# Reviewing minibinder mutations against acyl-CoA thioester hydrolase

The site on acyl-CoA thioester hydrolase considered here poses an awkward chemical problem. Much of it is loop, and its few hydrophobic side chains lie among arginines and other polar groups that are comfortable in water. A binder has to cover that surface while compensating for the water it displaces.

Target sequence: MSEGNSLNWDLPEPFIMPIEVGDEDTDRLGHANNVVYVRWLEEISWQHIESLGMTWELHEKTGKAMAITRTEIDYLASANAGDRLILGTWLTGFDGRFRSARQFQLIRESDGKTLVRAVSTHACVNMKSQRPSRMPAEFARILGDAMVPGGRGFDAAFDSTP

The starting design, an 87-residue minibinder: SEDTEFLEELDEFQRNVEAGKTTDQELKPFALFIMLILPFMPLAVAQETLRVLKKLLPKMSPEAKKVYRKVIKEVKKRIEKAKREQQ

Nothing here is measured: the structures are modelled, and every effect on binding is a computed judgment of the modelled interface. Each round mutates the parent sequence, meaning the best design so far, and is compared with it.

## Round 1: Q47E

Q47E puts a negative charge on helix 3 of the binder. The starting design has no reliable placement on the target, so the partners of Q47 are unknown. Predicted affinity is essentially unchanged, and the parent sequence stays. The variant is not placed reliably either, leaving no contacts to interpret.

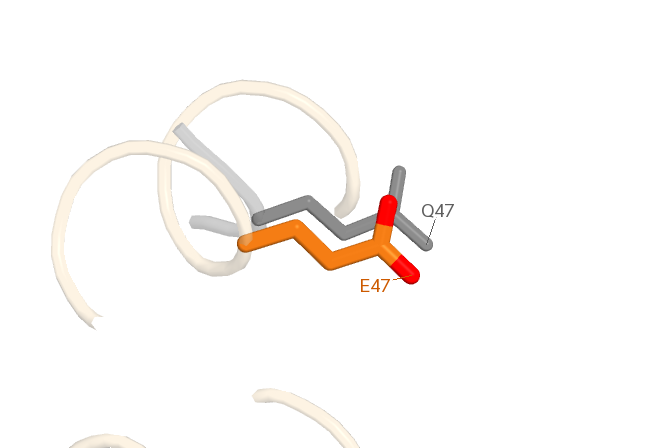
Binder mutation Q47E, with the old side chain in gray and the new one in orange; target residues, blue in these close-ups, are too distant to appear here. These views use one predicted model apiece and draw its polar contacts as dashes; the description keeps to bonds found in a majority of the models.

## Round 2: E2T

In the binder's N-terminal loop, E2T exchanges a glutamate with no assignable contacts for a small, neutral threonine. The variant comes out behind in the prediction and is dropped. Lost negative charge could matter beside so basic a site, but with the binding mode still uncertain, that is conjecture.

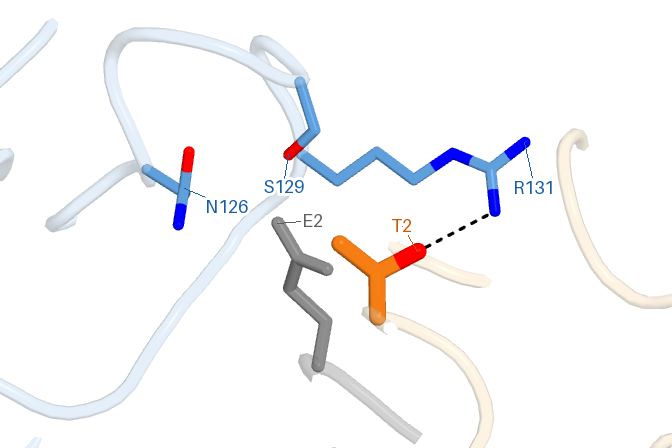
Binder mutation E2T with target residues N126, S129 and R131.

## Round 3: E9I

E9I replaces an acid on binder helix 1, its partners likewise unknown, with a branched hydrocarbon. Predicted affinity falls, so E9 remains. No dependable arrangement of the complex emerges to explain why.

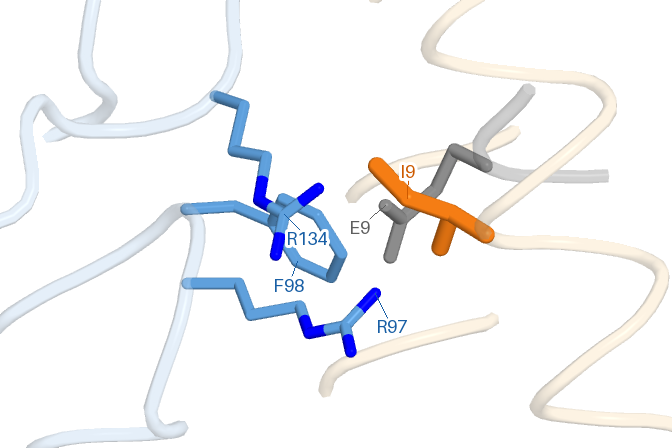
Binder mutation E9I with target residues R97, F98 and R134.

## Round 4: I37N

On binder helix 2, I37N substitutes a polar amide for an isoleucine whose contacts cannot be established. Predicted affinity rises, and the mutation enters the parent sequence.

The complex now has a credible geometry, in which N37 hydrogen-bonds to target R131 and rests against target P132. Asparagine is close to isoleucine in size but can both donate and accept hydrogen bonds, which probably helps fix the helix against this loop.

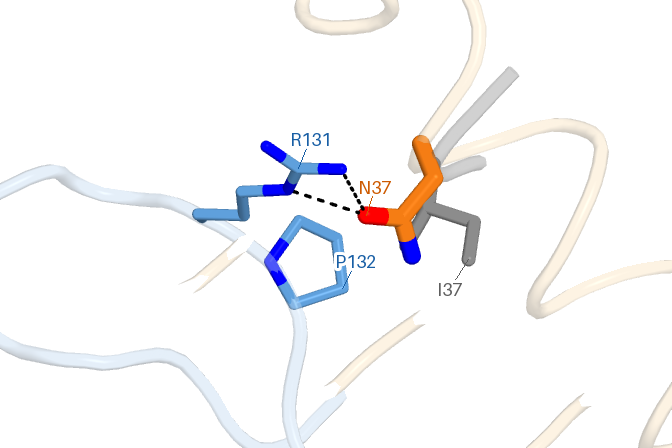
Binder mutation I37N with target residues R131 and P132.

## Round 5: P29N

P29N removes a proline in binder helix 2 that lies against target D95. The variant is superior by the score and is carried forward. N29 only grazes D95, so direct contact does not explain the gain. A plausible cause lies in the backbone, since proline lacks an amide hydrogen and restricts the local shape of a helix.

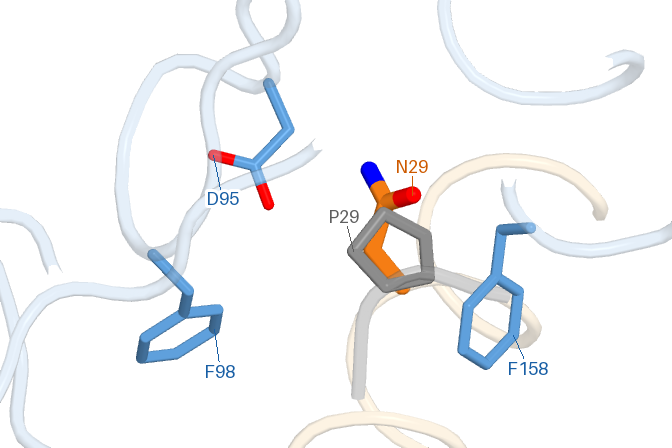
Binder mutation P29N with target residues D95, F98 and F158.

## Round 6: E2V

Binder E2 now hydrogen-bonds to target N126 and S129 and lies against N126 and R131. E2V makes this side chain nonpolar. The result is inferior by the score and is set aside. Valine keeps the contact with R131 but loses both hydrogen bonds. Taken with the threonine result, this suggests that a carboxylate suits the position better than a short, branched, neutral group.

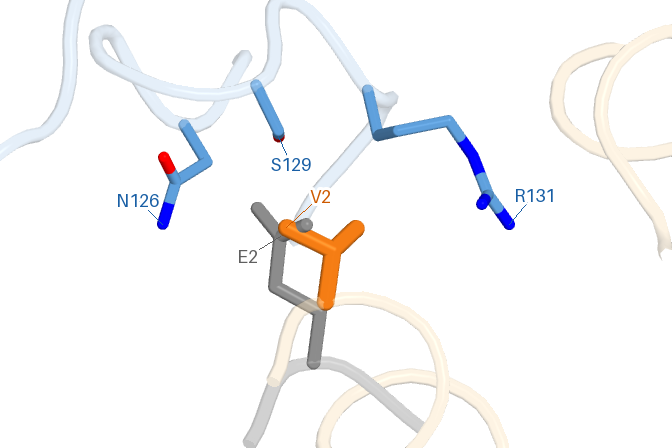
Binder mutation E2V with target residues N126, S129 and R131.

## Round 7: E5N

E5N neutralizes a glutamate on binder helix 1 that forms a salt bridge with target K64. The prediction is about level, and the parent sequence keeps E5.

N5 finds no lasting partner. Elsewhere, binder N29 gains a hydrogen bond to target D95, while binder F40 loses contact with target P132. These shifts may cancel, or the salt bridge may simply contribute little.

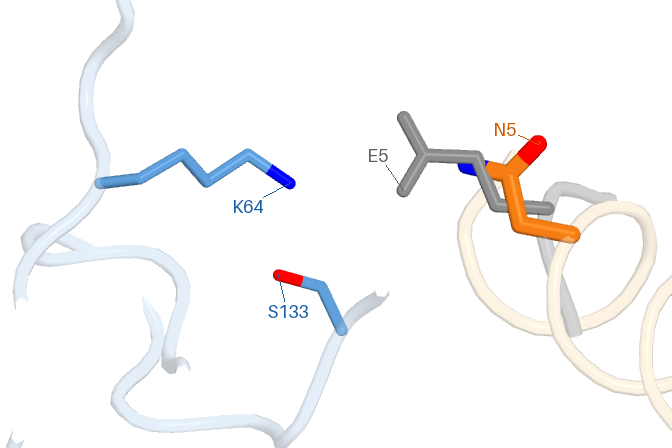
Binder mutation E5N with target residues K64 and S133.

## Round 8: F33Y

The ring of F33, on binder helix 2, sits against target F98, P132 and S133, and F33Y adds a hydroxyl to it. Predicted affinity holds steady, so the mutation is not adopted.

Y33 retains F98 and P132 but not S133. New hydrogen bonds join binder E5 to the backbone of target R134 and binder N29 to target D95. The aromatic ring common to both residues probably does the useful work.

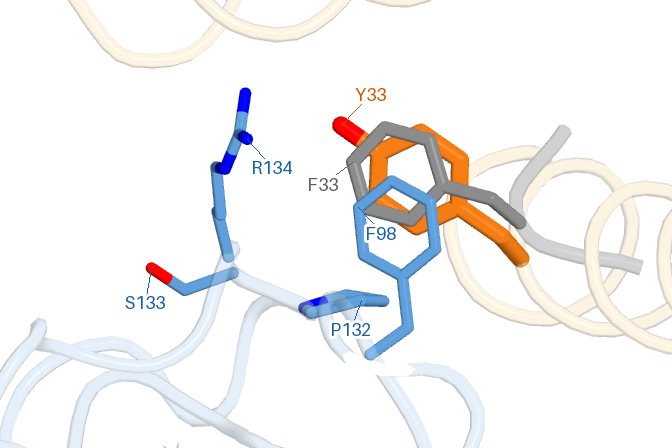
Binder mutation F33Y with target residues F98, P132, S133 and R134.

## Round 9: E2D+L32A

E2D+L32A shortens two binder side chains. E2 hydrogen-bonds to target N126 and S129 and touches R131, while L32 on helix 2 leans on target R99. The pair comes out ahead in the prediction, and both mutations join the parent sequence.

D2 keeps its charge, the S129 hydrogen bond and the R131 contact, but lets go of N126. A32 meets target F158 as well as R99, and binder L36 now reaches R99 too. The smaller alanine may let helix 2 settle closer, although neither mutation is tested alone and the credit cannot be divided.

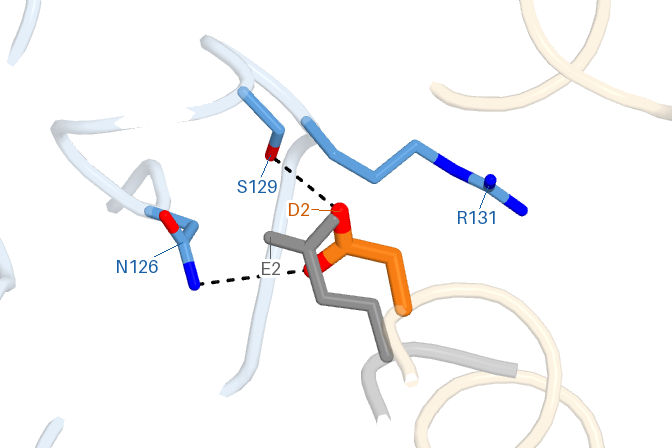
Binder mutation E2D with target residues N126, S129 and R131.

## Round 10: E9D+N29Y

Binder E9 forms salt bridges with target R97 and R134 and lies along the latter, while binder N29 now rests on target D95. E9D+N29Y shortens the acid and swaps the amide for an aromatic ring. The variant roughly ties with the parent sequence in the prediction, and neither mutation is kept.

D9 preserves both salt bridges and touches target F98, and Y29 contacts target D95 and F154. However, binder E12 loses its salt bridge to R134, and binder N37 no longer presses against target P132. The gains and losses may offset each other.

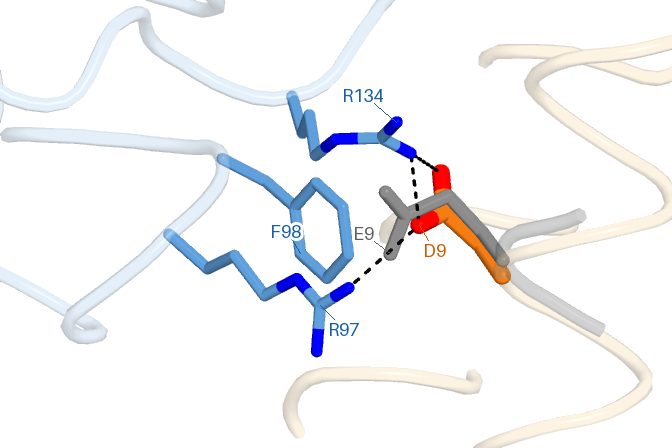
Binder mutation E9D with target residues R97, F98 and R134.

## Round 11: E9W

E9W puts a large indole in place of the binder glutamate that pairs with target R97 and R134. There is no clear movement in predicted affinity, and E9 stays.

W9 lies against both arginines. Binder N37 gains a hydrogen bond to the backbone of target P132, binder L36 shifts from target R99 to F98, and binder F30 loses F98. A broad aromatic face can interact favorably with arginine, which may compensate for the salt bridges. Isoleucine offers neither ring nor charge, though its poorer result comes from a different parent sequence.

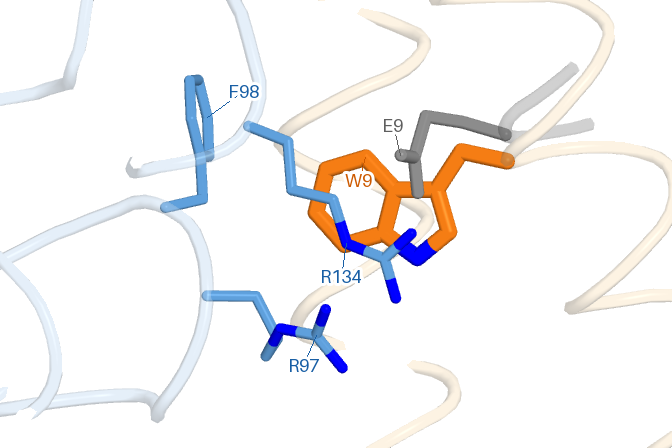
Binder mutation E9W with target residues R97, F98 and R134.

## Round 12: V45E

V45, on binder helix 3, has no consistent contact with the target. V45E makes it longer and acidic. Predicted affinity rises, making this variant the parent sequence.

E45 forms a salt bridge with target R131, and binder N37 adds a hydrogen bond to the backbone of target P132. Meanwhile, binder D2 loses target S129 and R131, and binder D3 gives up its own salt bridge to R131. The arginine in effect changes partners, and an acid on helix 3 may hold it better than those near the chain's end.

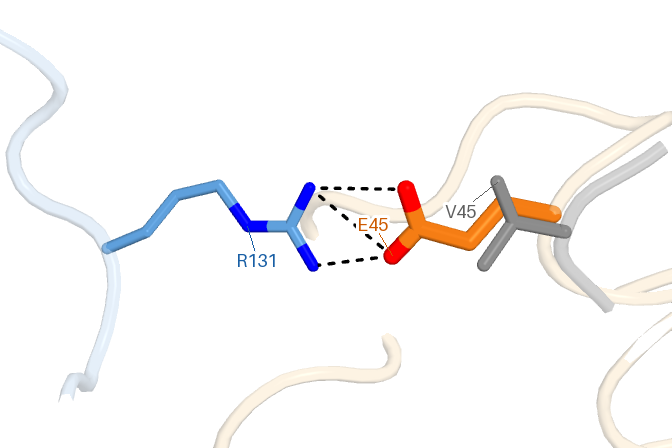
Binder mutation V45E with target residue R131.

## Round 13: E45Y

E45Y replaces the binder's salt-bridge partner for target R131 with a bulky, neutral tyrosine. The variant comes out far behind in the prediction and is discarded.

Y45 makes no stable contact. Binder N37 also loses its hydrogen bonds to R131 and the target P132 backbone, and binder F40 separates from target Q130. E45 therefore seems to support contacts along this whole stretch of loop. An aromatic ring does not stand in for the acid here as it can at position 9.

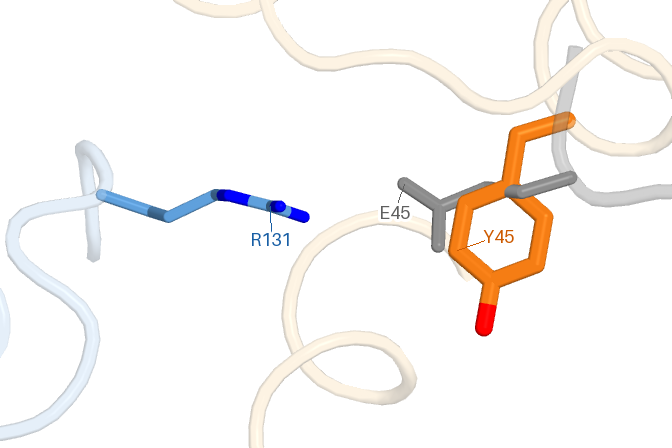
Binder mutation E45Y with target residue R131.

## Round 14: P39R

P39R introduces an arginine on binder helix 2, at a proline with no persistent target contact. By the score, the two designs are about equal, and the parent sequence stands. R39 does not engage the target either, which fits the lack of effect. Removing a helical proline is evidently no guarantee of improvement.

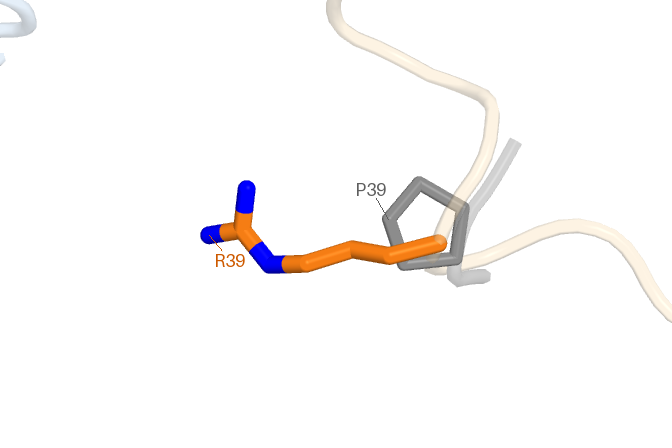
Binder mutation P39R, with no target residue near enough to be drawn.

## Round 15: F40Q

F40 on binder helix 2 covers target Q130, R131 and P132. F40Q trades its ring for a flexible amide. Predicted affinity stays much the same, and F40 is retained.

Q40 hydrogen-bonds to the backbone of Q130, while binder N37 loses its hydrogen bond to the backbone of P132. A polar contact with exposed loop backbone appears able to substitute for the ring's packing, without a net benefit.

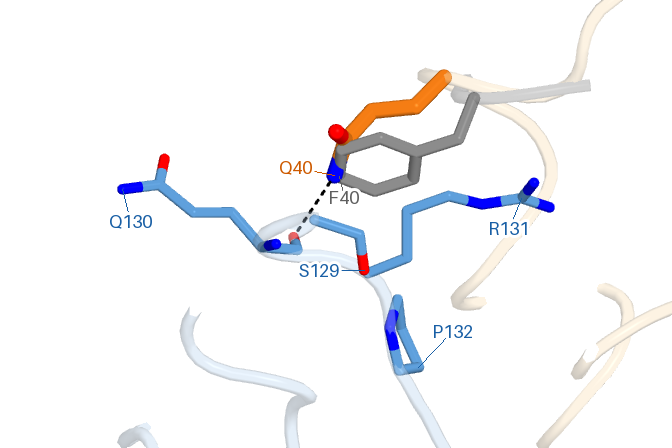
Binder mutation F40Q with target residues S129, Q130, R131 and P132.

## Round 16: E45D

E45D keeps the binder charge that pairs with target R131 but shortens the side chain by one methylene. Predicted affinity falls, and the parent sequence keeps E45.

D45 only brushes R131. As with tyrosine, binder N37 loses its hydrogen bonds to target R131 and P132, and binder F40 loses target Q130. A new contact between binder L36 and target T69 does not make up the difference. The likely lesson is that this position needs reach as well as charge.

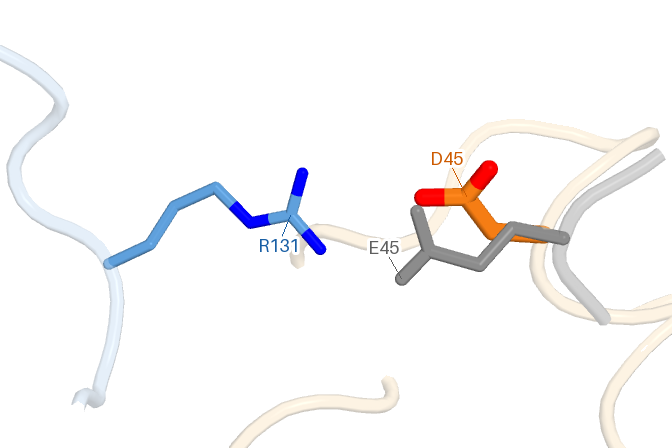
Binder mutation E45D with target residue R131.

## The final design: E2D+P29N+L32A+I37N+V45E

The best design overall is the variant from round 12. It is far superior to the starting design by the score, and its interface is predicted with confidence.

Final sequence: SDDTEFLEELDEFQRNVEAGKTTDQELKNFAAFIMLNLPFMPLAEAQETLRVLKKLLPKMSPEAKKVYRKVIKEVKKRIEKAKREQQ

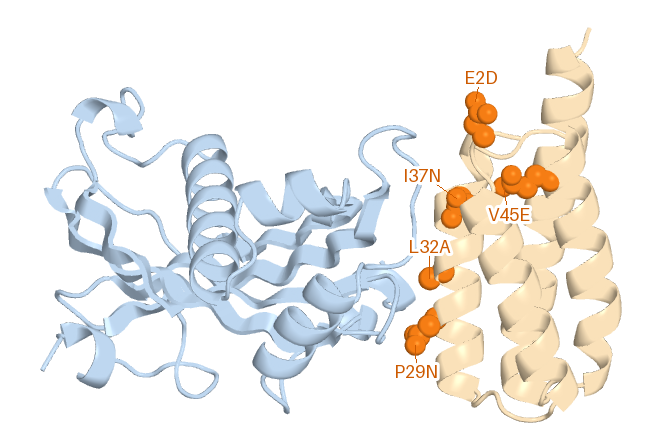
The whole final complex, with the target in pale blue, the binder in pale orange and the side chains that differ from the start as orange spheres.

## What this target wants from a binder

The predictions favor a precise polar hold on target R131 and P132, with asparagine at binder position 37 for hydrogen bonding and glutamate at 45 for a salt bridge. Binder helix 2 supplies most of the packing: F30 and F33 meet target F98, A32 and L36 meet target R99, and F33, L36 and F40 gather around P132. Tyrosine at 33 and glutamine at 40 are each tolerated. Asparagine is preferred to proline at 29, and alanine at 32 is favored in combination with aspartate at 2.

On binder helix 1, E5 pairs with target K64, E9 with target R134, and E12 with target R97 and R134. The tested positions here look more forgiving, since asparagine at 5 or tryptophan at 9 leaves predicted affinity about level.

The predictions argue against isoleucine at binder position 37 and, in the early parent sequences where they are tested, threonine or valine at 2 and isoleucine at 9. Above all, they discourage giving up glutamate at 45, where valine makes no lasting contact, aspartate appears too short, and tyrosine brings a large loss in predicted affinity.